# Nanobody substitutions at an IS110 transposase interface

The target is an IS110 family transposase from an unclassified Clostridium.

Target sequence: MKGEGQLMIYVGIDVASTKHDCFIVNSEGEVIEEVFTIANNKAGFEKLLSKIPKVNKSKIKIGLESTGHYSNNIRNYLYEKGFNLVVLNPLSTNLYRKAQTLRKTKTDKIDAKMIAKILHTEDHKPYTNIIPYKRD

Starting nanobody, numbered sequentially along the chain: QVQLQESGGGLVQPGGSLRLSCAASGSISSIYSMGWYRQTPGNQRELVATITDSGRTIYADSLKGRFTISRENAENTVYLQMNSLKPEDTAIYYCKYRPSPFSPSGSAYWGQGTQVTVSS

Every structure and binding effect here is computed rather than measured.

## CDR3 and the neighboring loops

Q: What does S105F do in the binder's CDR3?

A: Computed binding drops sharply. Ser105 rests against target Glu30, and an aromatic ring may be too bulky there, though the mutant has no reliable pose to confirm this.

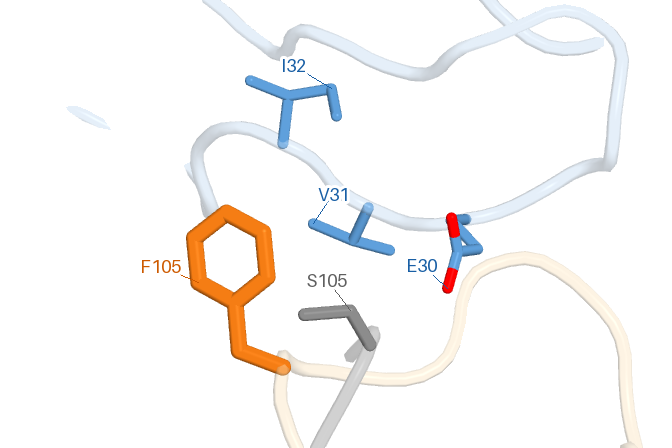
S105F overlaid on the parent's pose, with the old side chain gray, the new one orange and target Glu30, Val31 and Ile32 blue. Each close-up shows one of several predicted models, with close polar atoms joined by dashes; the text goes by what most predictions agree on, which may be fewer bonds.

Q: How does Y32E in CDR1 fare with F102I in CDR3?

A: The mutant is predicted to bind far worse and cannot be placed confidently. Binder Phe102 normally lies against target Val25, Gly29, Lys117 and His120, while binder Tyr32 grazes target Glu28 and His120. Losing the Phe102 ring or bringing negative charge near Glu28 could be responsible.

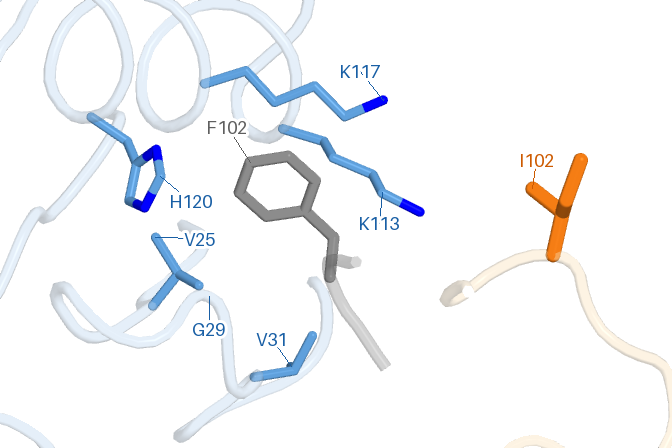
F102I overlaid on the parent's pose, near target Val25, Gly29, Lys117 and His120.

Q: What follows from Y59H in CDR2?

A: It is predicted to be tolerated, with binding about unchanged. Tyr59 only brushes target Gln6 and histidine makes no lasting contact, so little seems to be at stake. The starting nanobody remains the parent sequence.

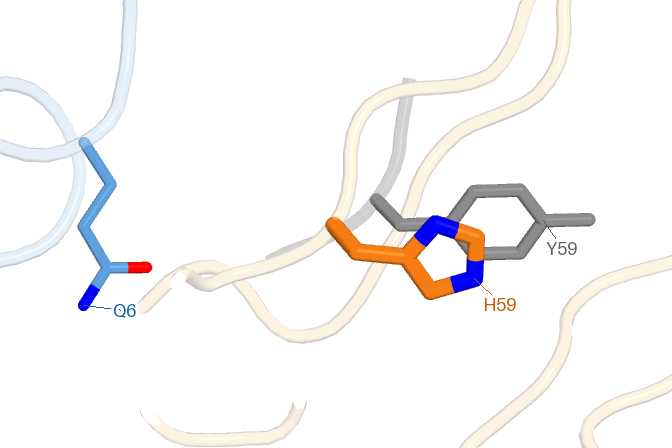
Y59H beside target Gln6.

Q: What happens with T52L in CDR2 and S105P in CDR3?

A: Computed binding goes up, and this mutant becomes the parent sequence. Leu52 reaches target His124, whereas threonine had no steady partner. Pro105 keeps serine's contact with target Glu30, and binder Phe102 trades packing against target Gly29 for Phe23. Added nonpolar contact or a stiffer loop could help, but neither substitution is tested alone.

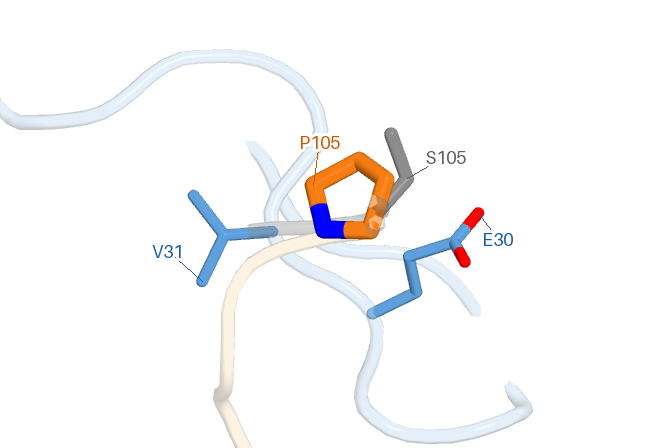
S105P beside target Glu30 and Val31.

Q: How do S33A in CDR1 and P104N in CDR3 affect binding?

A: The pair is predicted to be damaging. Ala33 loses serine's faint contact with target Glu28, and Asn104 skims target Val31 as proline did. Binder Tyr32 stops packing against Glu28, although binder Arg98 gains hydrogen bonds to the target backbone at Glu28 and Gly29. These mixed changes leave the cause unclear.

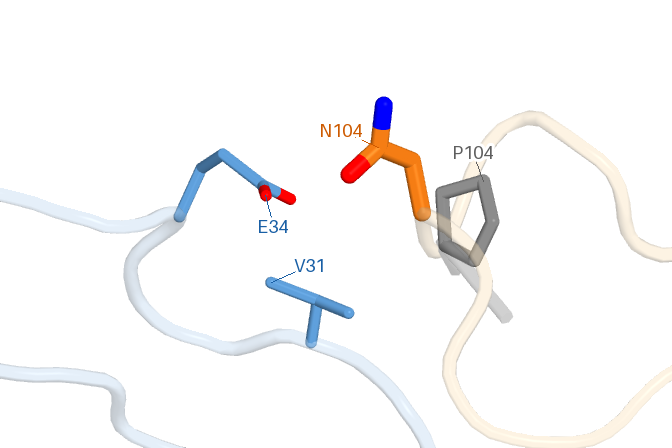
P104N near target Val31 and Glu34.

## Around target Gly29 and His120

Q: What is the effect of Y32N with F102L?

A: Computed binding falls steeply, and no dependable pose emerges. In the parent sequence, Tyr32 now lies against target Glu28 and Gly29 and hydrogen-bonds to His120. Binder Phe102 meets target Phe23, Val25, Ala116, Lys117 and His120. The smaller replacements may fail to cover this surface.

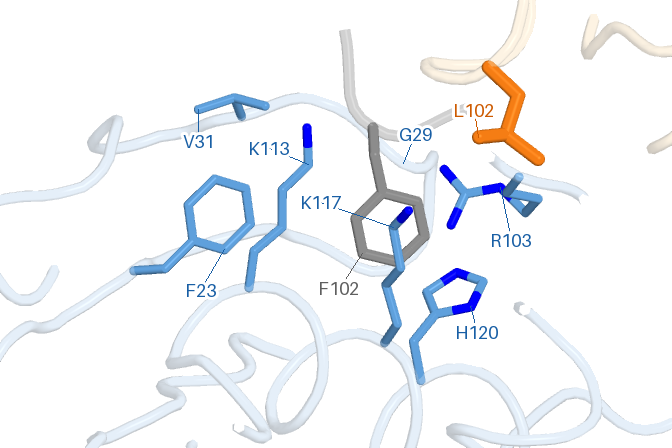
F102L overlaid on the parent's pose, near target Phe23, Gly29, Lys117 and His120.

Q: What about Y32S with F102G?

A: This mutant is predicted to bind much worse. Serine probably cannot reach target His120 as tyrosine does, and glycine leaves no side chain to cover target Phe23 and Val25. Without a trustworthy pose, the new contacts are unknown.

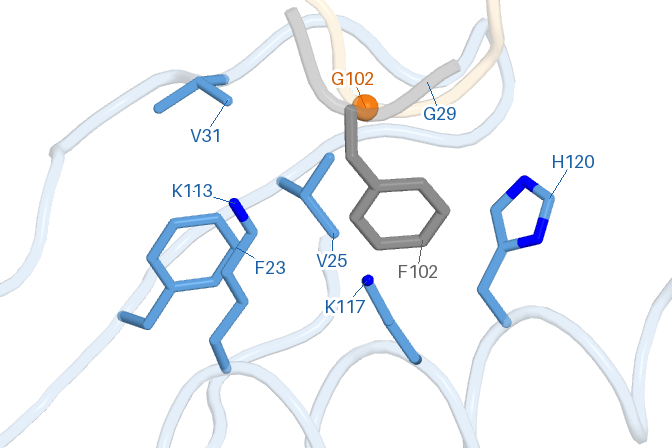
F102G overlaid on the parent's pose, near target Phe23, Val25, Lys117 and His120.

Q: How do the adjacent CDR3 substitutions F102M and S103I fare?

A: They are predicted to be severely damaging, and the mutant's placement is uncertain. The backbone of binder Ser103 normally hydrogen-bonds to that of target Gly29 and Val31. Branched isoleucine might disturb this pairing, while flexible methionine may poorly replace the flat Phe102 ring.

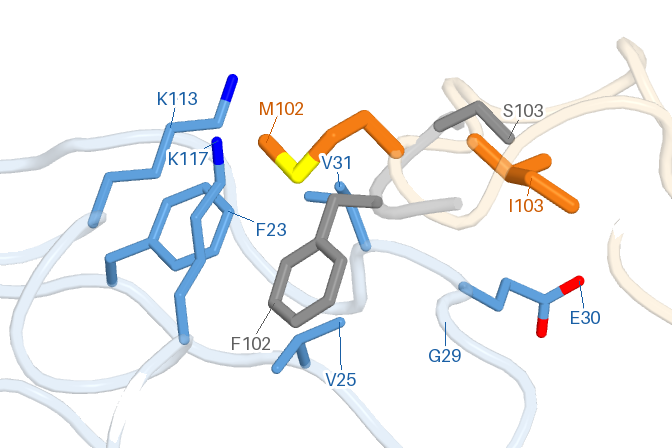
F102M and S103I overlaid on the parent's pose, near target Phe23, Val25, Gly29 and Val31.

Q: What results from Y32L with Y59R?

A: The mutant is predicted to bind better, and both substitutions enter the parent sequence. Leu32 keeps tyrosine's packing against target Glu28 and Gly29 but gives up the His120 hydrogen bond. Arg59, like tyrosine, only grazes target Gln6.

Binder Ser33 now presses against target Glu28 and bonds to its backbone, and binder Glu46 reaches target Lys2. Meanwhile, binder Ile58 leaves target Ser27, and binder Phe102 loses its backbone bond to target Gly29. CDR1 may sit more snugly, though the gain belongs to the pair.

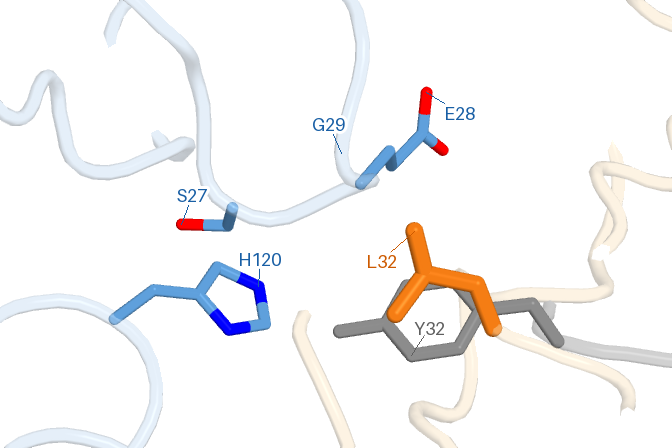
Y32L among target Ser27, Glu28, Gly29 and His120.

## CDR3 along target Glu30 and Val31

Q: What does S103T do?

A: Computed binding goes down. Threonine retains serine's backbone hydrogen bonds to target Gly29 and Val31, so the contacts do not explain the loss.

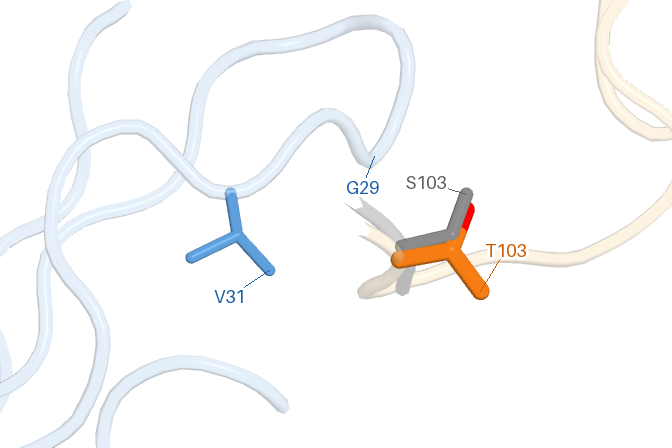
S103T beside target Gly29 and Val31.

Q: How does P105I compare with the parent sequence?

A: It is predicted to bind worse. Isoleucine preserves proline's contact with target Glu30 and also reaches target Ile32. Proline's compact shape or its restraint of the backbone may matter more than extra packing.

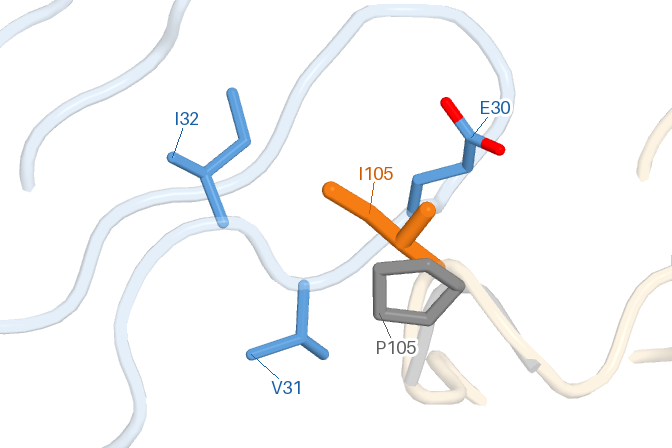
P105I beside target Glu30, Val31 and Ile32.

Q: What happens when F102L accompanies S103F?

A: Computed binding declines greatly. Leu102 still meets target Gly29, Lys117 and His120 but loses Phe23 and Val25. Phe103 leans on target Lys113 and Lys117, without serine's backbone bonds to Gly29 and Val31. Binder Arg98 also loses its salt bridge to target Glu30, suggesting disruption across CDR3.

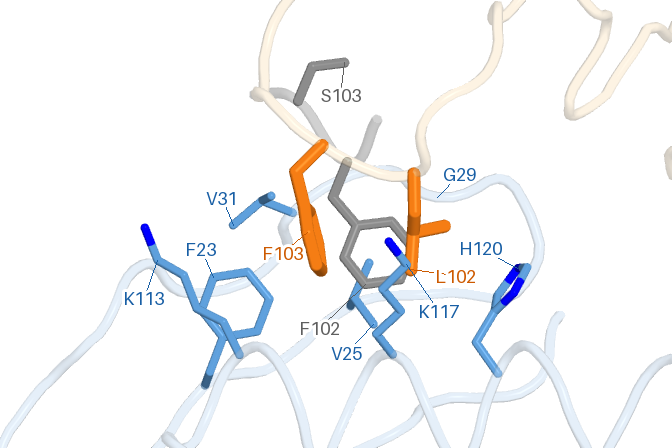
F102L and S103F among target Phe23, Val25, Val31, Lys113 and Lys117.

## CDR2 and CDR3 contact surfaces

Q: What is the effect of R56Y in CDR2?

A: It is predicted to be advantageous and joins the parent sequence. Arg56 lies against target His124 and hydrogen-bonds to the backbone of target Lys125; tyrosine keeps only the His124 contact. Binder Leu47 and Asp61 also lose touch with target Gly3 and Gln6, respectively. An aromatic ring may suit the histidine better, but the contacts alone do not account for the gain.

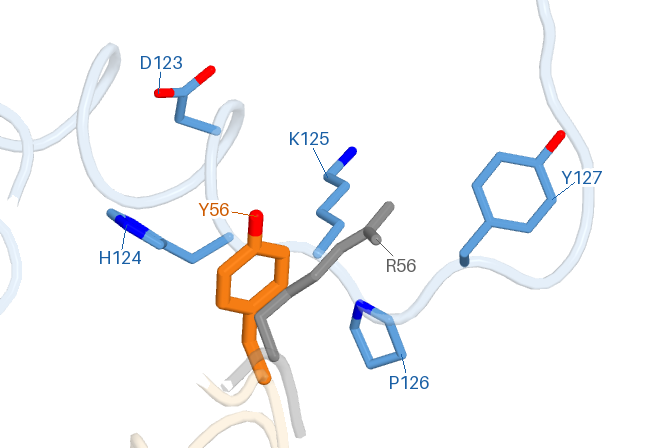
R56Y near target Asp123, His124, Lys125 and Pro126.

Q: How does S103T fare with binder Tyr56 present?

A: The mutant is again predicted to bind worse. The backbone bonds to target Gly29 and Val31 persist and binder Phe102 gains contacts, but binder Leu32 leaves Gly29 and binder Ser33 leaves target Glu28. A loss in both backgrounds suggests that branching close to the backbone fits poorly here.

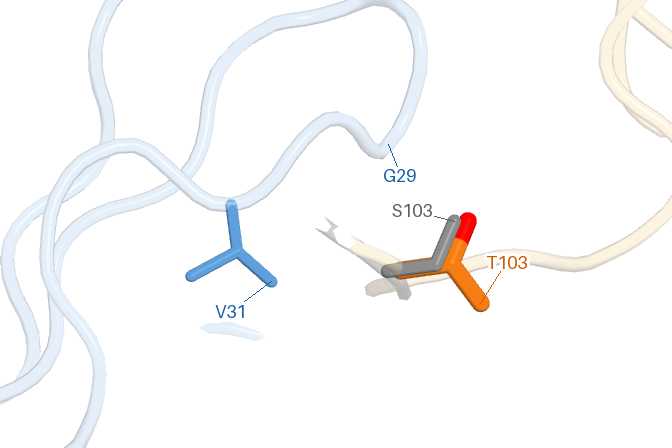
S103T with target Gly29 and Val31.

Q: What do K96Q and F102W do together in CDR3?

A: They are predicted to be highly damaging, and no convincing pose is found. Binder Lys96 forms salt bridges with target Glu28 and Glu30, which neutral glutamine cannot reproduce. Tryptophan may also crowd the Phe102 site, and the effects cannot be separated.

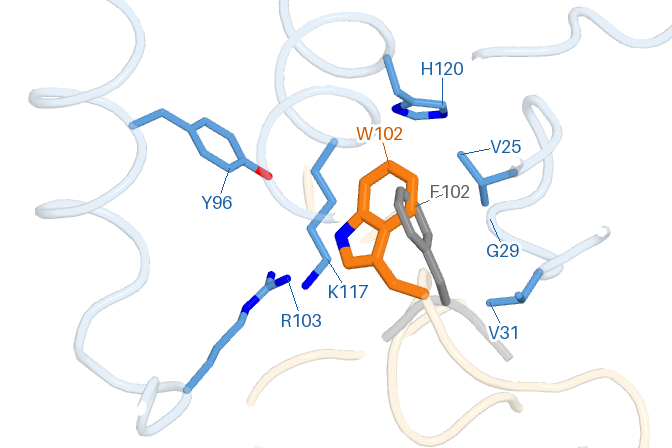
F102W overlaid on the parent's pose, near target Val25, Gly29, Lys117 and His120.

Q: What if F102W is paired with S54G in CDR2?

A: Computed binding is far lower. Gly54 loses serine's hydrogen bond to the backbone of target His124. Trp102 keeps most of phenylalanine's partners and adds a backbone bond to target Gly29, but misses target Phe23. Binder Arg98 also stops packing against Gly29. Either substitution could contribute.

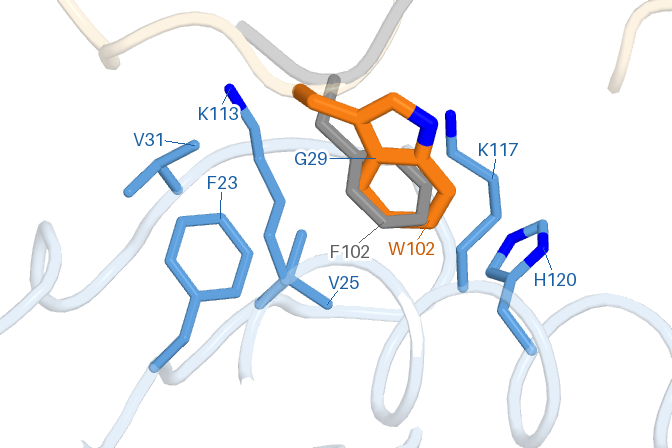
F102W among target Phe23, Val25, Gly29, Lys117 and His120.

## The whole interface

The best design carries Y32L, T52L, R56Y, Y59R and S105P. It is predicted to bind far better than the starting nanobody, with moderate confidence in the modeled interface.

Final sequence: QVQLQESGGGLVQPGGSLRLSCAASGSISSILSMGWYRQTPGNQRELVATILDSGYTIRADSLKGRFTISRENAENTVYLQMNSLKPEDTAIYYCKYRPSPFSPPGSAYWGQGTQVTVSS

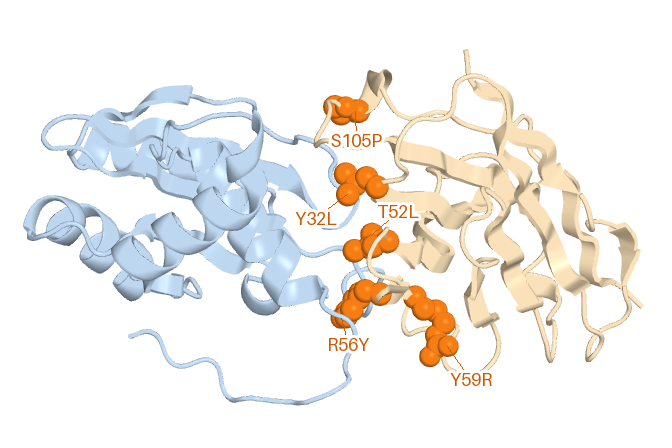
The final complex, with the target pale blue, the binder pale orange and the side chains that differ from the start as orange spheres.

The predictions favor a binder that surrounds the target's acidic Glu28–Glu30 loop with positive and hydrogen-bonding groups. Binder Lys96 and Arg98 supply salt bridges, while Ser33, Tyr37 and Thr50 hydrogen-bond to target Glu28. Along this stretch, the favored binder has nonpolar Leu32, compact Pro105 and a small, unbranched Ser103 that pairs with the target backbone.

Phenylalanine is favored at binder position 102, against target Phe23, Val25, Lys117 and His120. Every mutant replacing it is predicted to bind far worse, although each carries a second substitution. Around target His124, the models favor nonpolar or aromatic packing from binder Leu52 and Tyr56, alongside a hydrogen bond from Ser54. Binder position 59 appears peripheral.

The predictions argue against bulky side chains at binder position 105 and branching at 103. On the evidence of paired substitutions, they also discourage replacing Phe102, neutralizing Lys96 or removing the hydroxyls of Ser33 and Ser54.